# Mutating a nanobody against a Psychrobacter hydrolase

The target is ADP-ribosyl-(dinitrogen reductase) hydrolase from Psychrobacter, or possibly one domain of it: MIDEHPITKKLVISEKIADKLKLKPGHQVSKTEIAQCFGNNNNTFLIDKRDRHASTPPTKWFVGETDAGRLIKVCFIEYKGLFYIRTAYEANETEIRIFNRNS

The starting binder is a nanobody of 122 residues: QVQLVESGGGVVQAGGSLRLSCAASGSTSNIHRMAWYRQAPGNVRRLVAAIRWDRGATNYEDSVRGRFTISRDNAENTVSLQMNSLKPEDTAIYYCNVQVKVPGLRIPEDSWGQGTQVTVSS

The two are predicted to dock like this:
Amino acid sequence: MIDEHPITKKLVISEKIADKLKLKPGHQVSKTEIAQCFGNNNNTFLIDKRDRHASTPPTKWFVGETDAGRLIKVCFIEYKGLFYIRTAYEANETEIRIFNRNS
Amino acid sequence: QVQLVESGGGVVQAGGSLRLSCAASGSTSNIHRMAWYRQAPGNVRRLVAAIRWDRGATNYEDSVRGRFTISRDNAENTVSLQMNSLKPEDTAIYYCNVQVKVPGLRIPEDSWGQGTQVTVSS
């Protein structure tokens, strides 16, 4: 198959980040699941103000849903039409509430 | 609010089986997903298995795939976890989790059970 989702072509996940997502407990989220989260999200993102001082362009985040119903916090940098993934993991109750309140 | 009541935990020898059950009550008109998590001593709570309420799509942690089966009863708002071929490393407190869609909210809200102990002796 050439591509399953158009969003998959826009995701950039470095080898370092991919290894982190495989190895760190609670962070086991596949590239396919991340693409699903973006595809199901309706382009609603928040800026991570804690990370604004560390990155230009700023880090954005959202809580997305995979096709299986997992609720994932995704942190990424958007640059020249691509989404550079910084981290992804199951969202906790506080993160879900914050996202719901601000989106 | 949603209240969760877990049952079915206990002590079993390695190779044995247990079936956990969790019933949701309260504000349950729009359940999105139910799940089982577990927490072994000194570790973080981790997903074991989850099931989508609408179509029954499932997700399993790799270490339990093929041994554990999650199932749902939509009429009773109940999720069950059949645990076969139990190993000592499955020893943990097992927690039920429910996600409920709330009108006006983009992402469902979570609630957690009190936990039920599963102990697998060698």

The site spans target strands carrying V63, E65, G69 and L71, the turn at D67 and A68, and a helix bearing E93, I96, F99 and N100. The nanobody's first two binding loops, CDR1 and CDR2, sit by the strands and turn, while CDR3 reaches across to the helix. Residues are numbered sequentially along each chain, not by an antibody scheme. All structures and outcomes here come from computation, not from experiment.

## I107T

What happens when I107T puts a small polar side chain into CDR3? Predicted affinity is lower. The binder's I107 nestles among target residues V63, L71, I96, F99 and N100, and its backbone hydrogen-bonds to N100. The threonine variant cannot be placed reliably on the target, so its contacts are unknown. A shorter side chain with a hydroxyl probably fills this largely hydrophobic patch less well.

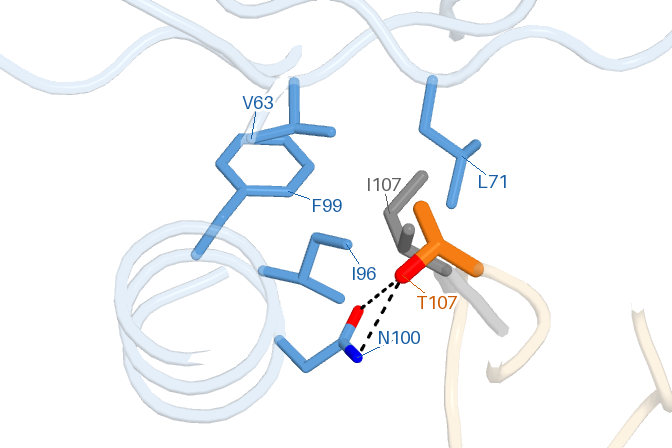
I107T is shown with the old side chain in gray, the new one in orange, and target residues V63, L71, I96, F99 and N100 in blue. Only one of the repeated predictions is pictured each time, with dashes for its possible hydrogen bonds; a bond that most other predictions lack is treated as absent in the text.

## N59S

Does shortening a CDR2 side chain with N59S help? No, it ranks lower than the starting design. The binder's N59 only grazes the target's E33 and R70, and the serine variant has no dependable modelled position. Such faint contacts do not explain the loss.

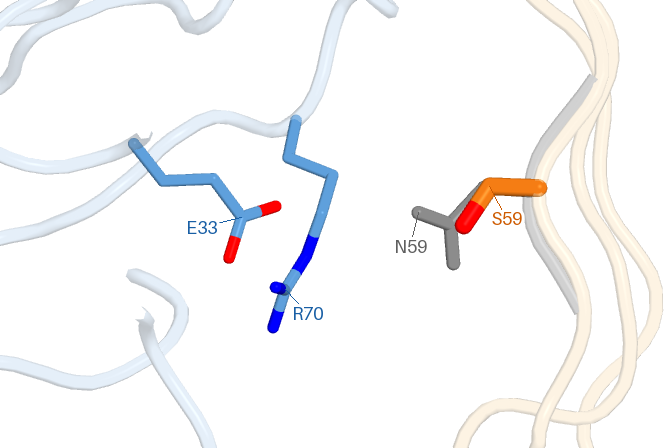
N59S is laid onto the earlier design's pose, beside target residues E33 and R70.

## L105P

How does CDR3 respond to L105P? The result is a predicted loss. The binder's L105 rests against the target's N100, whereas the binding arrangement with proline is uncertain. Proline restricts the backbone and reaches less far than leucine, so it may both distort the loop and give up that contact.

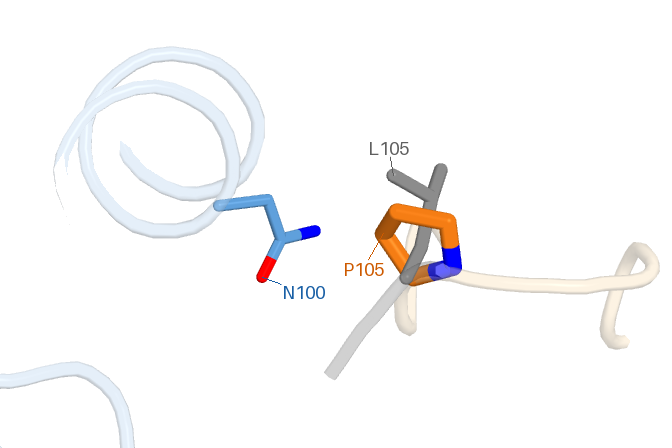
L105P appears next to target residue N100.

## R33E

What does reversing a charge in CDR1 with R33E do? It lowers predicted affinity. The binder's R33 lies against the target's G69, and no trustworthy complex emerges with glutamate. One possibility is that a negative charge is unwelcome at a site that includes the target's acidic E65 and E90. Losing arginine's reach could matter too.

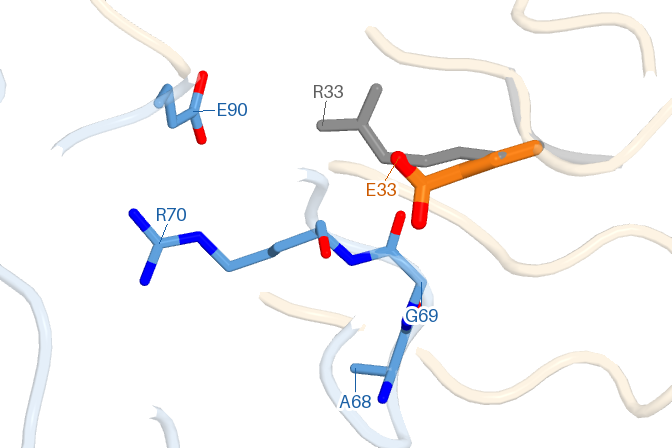
R33E is overlaid on the earlier design's pose, with target residues A68, G69, R70 and E90.

## S111L

Is there anything to gain from the larger, greasier side chain of S111L? The mutation brings a predicted loss. S111, in the binder's CDR3, has no consistent contact with the target, and the leucine variant's placement is unresolved. The contacts leave the cause open.

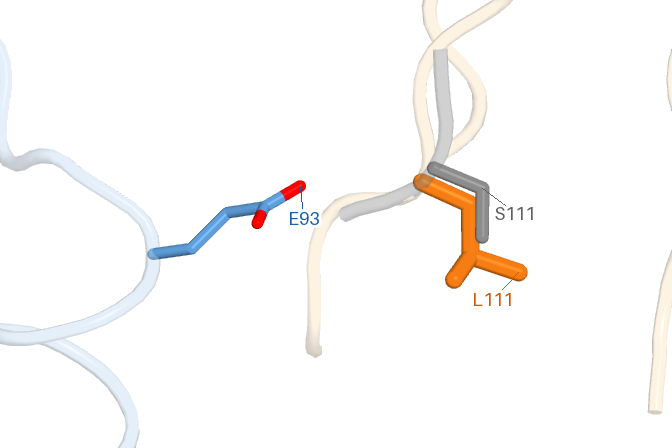
S111L is shown with target residue E93.

## P108V

Can valine replace a CDR3 proline, as in P108V? This variant ranks lower. The binder's P108 only brushes the target's L71 and I96, yet with valine the model settles on no convincing fit. Proline's value may lie in shaping the backbone next to the binder's I107.

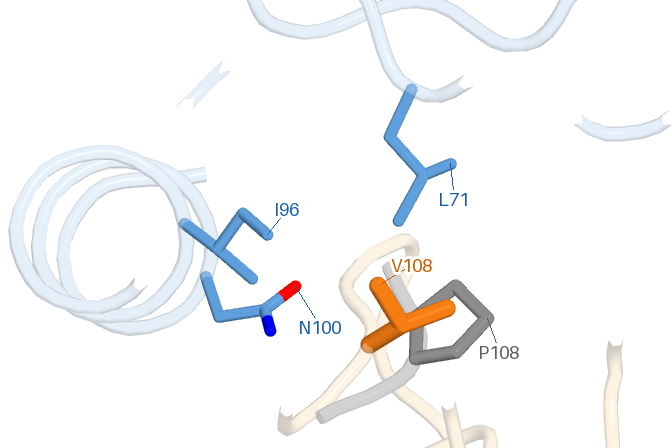
P108V is superimposed on the earlier design's pose, near target residues L71, I96 and N100.

## R33Y

Would an aromatic ring suit CDR1, through R33Y? Predicted affinity falls below that of the starting design. Arginine leans on the target's G69, but where the tyrosine variant sits is unclear. Since tyrosine is neutral, charge repulsion cannot account for both losses at this position, which suggests that arginine itself supplies something useful.

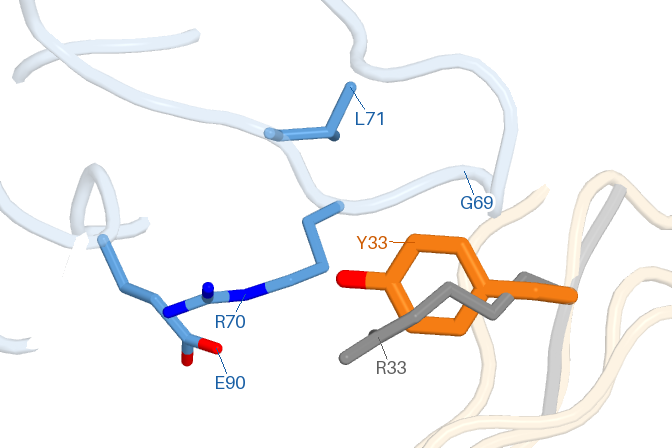
R33Y is laid onto the earlier design's pose, with target residues G69, R70, L71 and E90.

## A57F

What if A57F adds bulk to CDR2? It ranks lower, leaving the starting design as the running best. The binder's A57 makes no lasting contact with the target, and the phenylalanine variant gives no reliable structure of the complex. The contacts offer no explanation.

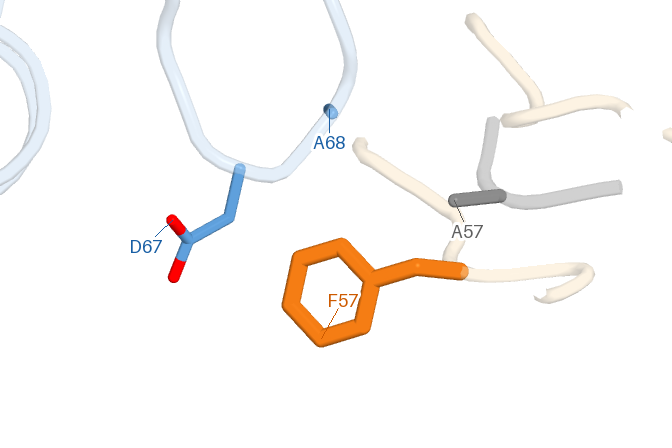
A57F is drawn alongside target residues D67 and A68.

## H32N

How does H32N, a swap of ring for amide in CDR1, fare? It gives a predicted gain and becomes the running best. The binder's H32 both presses against the target's E65 and hydrogen-bonds to it. Asparagine keeps the hydrogen bond without the packing. Its smaller amide may serve the carboxylate with less crowding. H32N is carried forward.

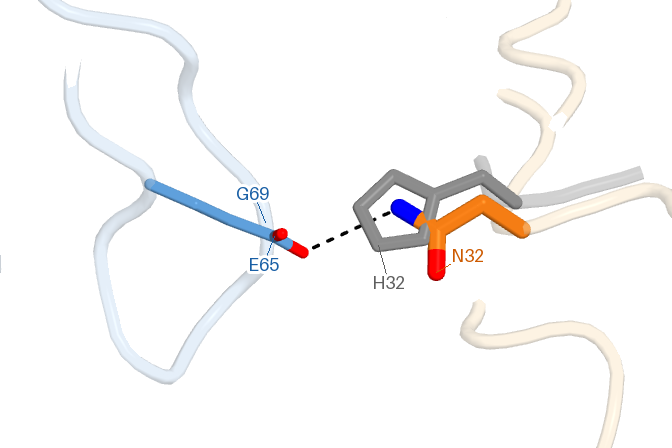
H32N is shown with target residues E65 and G69.

## R52K

Does it matter if R52K trades one positive side chain for another in CDR2? The ranking is essentially unchanged, and the running best keeps its arginine. That residue forms a salt bridge with the target's E65 and a hydrogen bond to the backbone of D67. Lysine retains the salt bridge, drops the hydrogen bond and lies against the target's A68. Either the hydrogen bond is worth little, or the packing makes up for it.

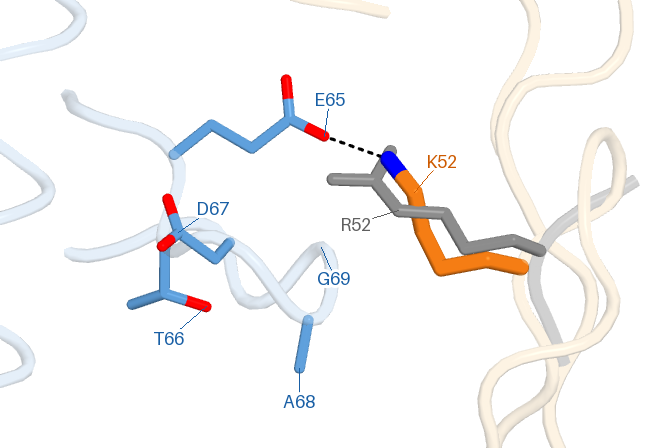
R52K appears beside the target stretch from E65 to G69.

## L105I

Is CDR3 sensitive to a change as small as L105I? Yes, predicted affinity is lower than for the running best. Leucine touches the target's N100, while the isoleucine variant cannot be positioned with confidence. Isoleucine is just as large but branches closer to the backbone. Together with the proline result, this suggests that the position depends on leucine's shape or on the backbone geometry it allows.

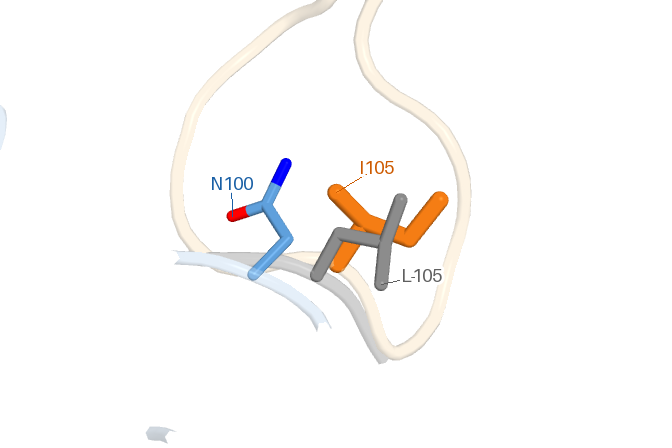
L105I is drawn with target residue N100.

## R106Q

What follows when R106Q removes a positive charge from CDR3? The predicted loss is large. The binder's R106 hydrogen-bonds to the target's T44 and runs along T44 and S103, while its backbone hydrogen-bonds to N100. No clear binding mode emerges with glutamine. It can donate hydrogen bonds too, but it may be too short to cover the same surface.

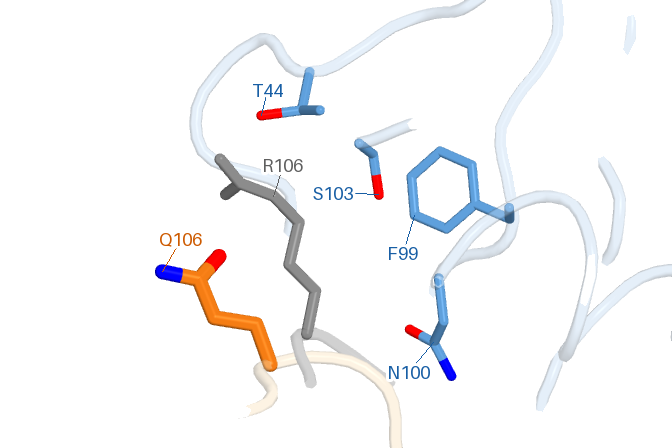
R106Q is overlaid on the earlier design's pose, with target residues T44, F99, N100 and S103.

## P108R

Could CDR3 use the long, charged side chain of P108R? The variant ranks far lower. In the running best, proline makes only glancing contact with the target's E65, L71 and I96, and the arginine complex is too uncertain to interpret. As with valine, losing proline's rigidity may unsettle the loop. Putting a bulky charge near hydrophobic residues could add to the cost.

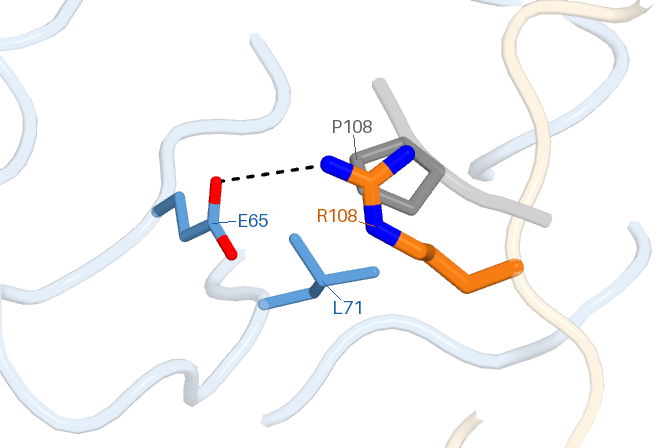
P108R is shown with target residues E65 and L71.

## R52L

What happens when R52L makes this CDR2 position hydrophobic? Predicted affinity is far higher, and R52L joins H32N in the running best. Arginine's salt bridge with the target's E65 and hydrogen bond to the D67 backbone both disappear. In their place, leucine sits against the target's A68.

Charged groups must shed water to pair up, so a salt bridge can return less than it seems to promise. A compact nonpolar side chain may be a better match for alanine's methyl group. Lysine also reaches A68 without a gain, which suggests that the benefit comes from packing there without a long, flexible, charged side chain.

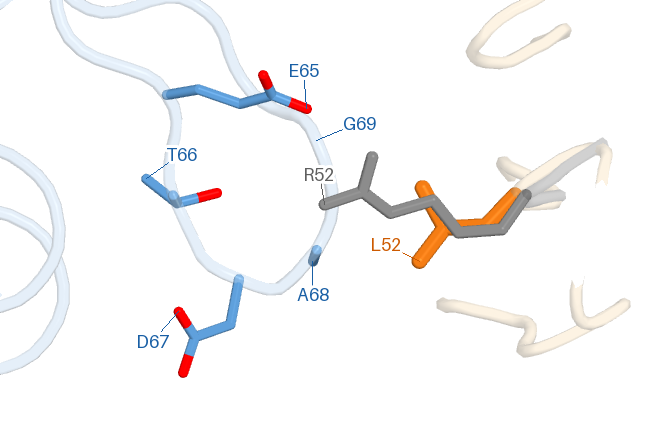
R52L is drawn beside target residues E65, T66, D67, A68 and G69.

## D110I

How does replacing a CDR3 acid through D110I turn out? It ranks higher, making H32N/R52L/D110I the running best. The binder's D110 scarcely meets E93 and I96 on the target helix, whereas isoleucine packs against both. The mutation plausibly relieves repulsion from E93 while adding nonpolar contact with I96, though this trial cannot separate those effects.

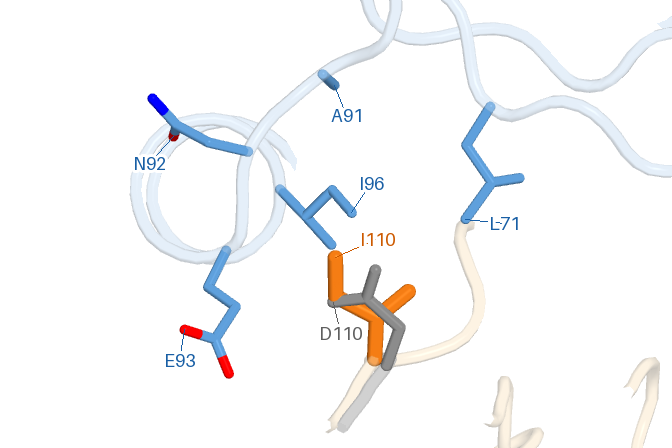
D110I appears among target residues L71, A91, N92, E93 and I96.

## R33H

Can histidine stand in for the CDR1 arginine, as in R33H? No, it brings a large predicted loss. In the running best, R33 hydrogen-bonds to the backbone of the target's A68 as well as resting on G69. Histidine preserves the G69 contact but loses the hydrogen bond, probably because it is shorter. Glutamate and tyrosine rank lower in the starting design, where that bond is not seen, so arginine's length or charge likely matters beyond this hydrogen bond.

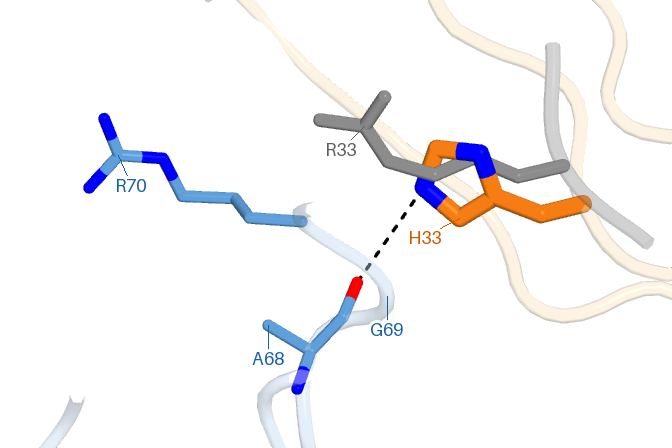
R33H is shown with target residues A68, G69 and R70.

## S111A

Does removing a CDR3 hydroxyl with S111A make a difference? Predicted affinity stays about level, and the running best retains serine. The binder's S111 just skims the target's E93, and alanine has no persistent target contact. The hydroxyl appears dispensable, although the earlier loss with leucine hints that a small side chain is preferred.

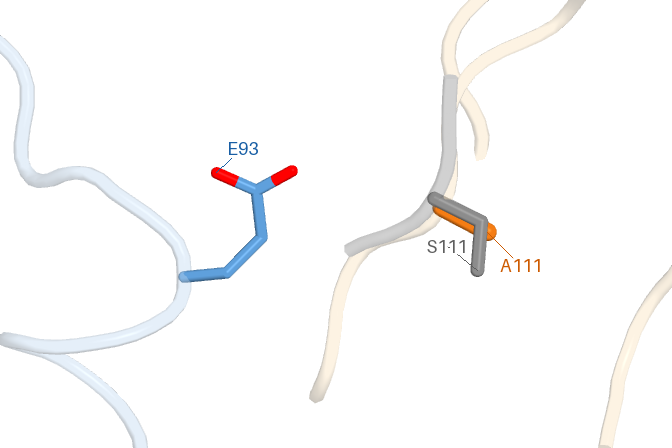
S111A is drawn next to target residue E93.

## H32N/R52L/D110I

The best design overall carries H32N/R52L/D110I and ranks far higher than the start: QVQLVESGGGVVQAGGSLRLSCAASGSTSNINRMAWYRQAPGNVRRLVAAILWDRGATNYEDSVRGRFTISRDNAENTVSLQMNSLKPEDTAIYYCNVQVKVPGLRIPEISWGQGTQVTVSS

Its interface is predicted with confidence and extends beyond the mutated positions. The binder's Q99, in CDR3, hydrogen-bonds to the backbone of the target's G69 and lies against L71. In the nanobody framework, Y37 packs against and hydrogen-bonds to the target's E90, and V44 touches the target's P25. No trial tests these binder residues.

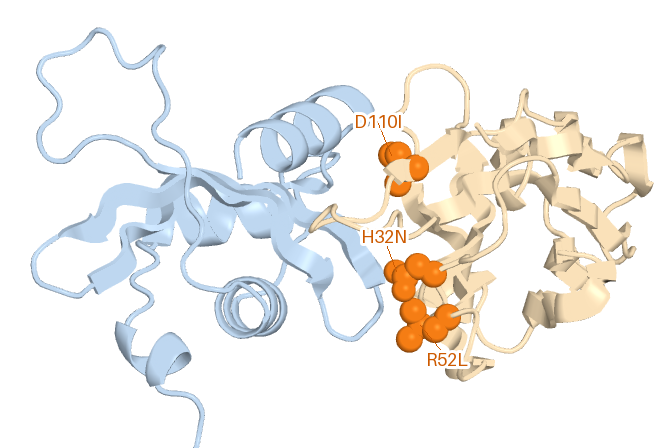
The whole final complex is shown with the target in pale blue, the binder in pale orange, and the side chains changed by H32N/R52L/D110I as orange spheres.

## What this target wants from a binder

Along the target helix and neighboring strands, the predictions favor a CDR3 with closely fitting hydrophobic side chains. The binder's I107 covers the patch formed by V63, L71, I96 and F99, its I110 meets E93 and I96, and its L105 rests on N100. The binder's R106 adds a long reach to the target's T44, and the backbones of R106 and I107 hydrogen-bond to N100. Proline is preferred at binder position 108, perhaps to hold this shape.

Around the target's E65 to G69, the predictions favor a different chemistry at each binder position: a small hydrogen-bonding amide at 32, arginine at 33, and leucine at 52, even at the price of a salt bridge.

They argue against replacing the binder's R33 or R106, making position 107 polar, disturbing L105 or P108, and leaving a charge at 52 or an acid at 110. Bulk at binder positions 57 and 111 and serine at 59 also lower predicted affinity, so even residues that make little contact with the target need care.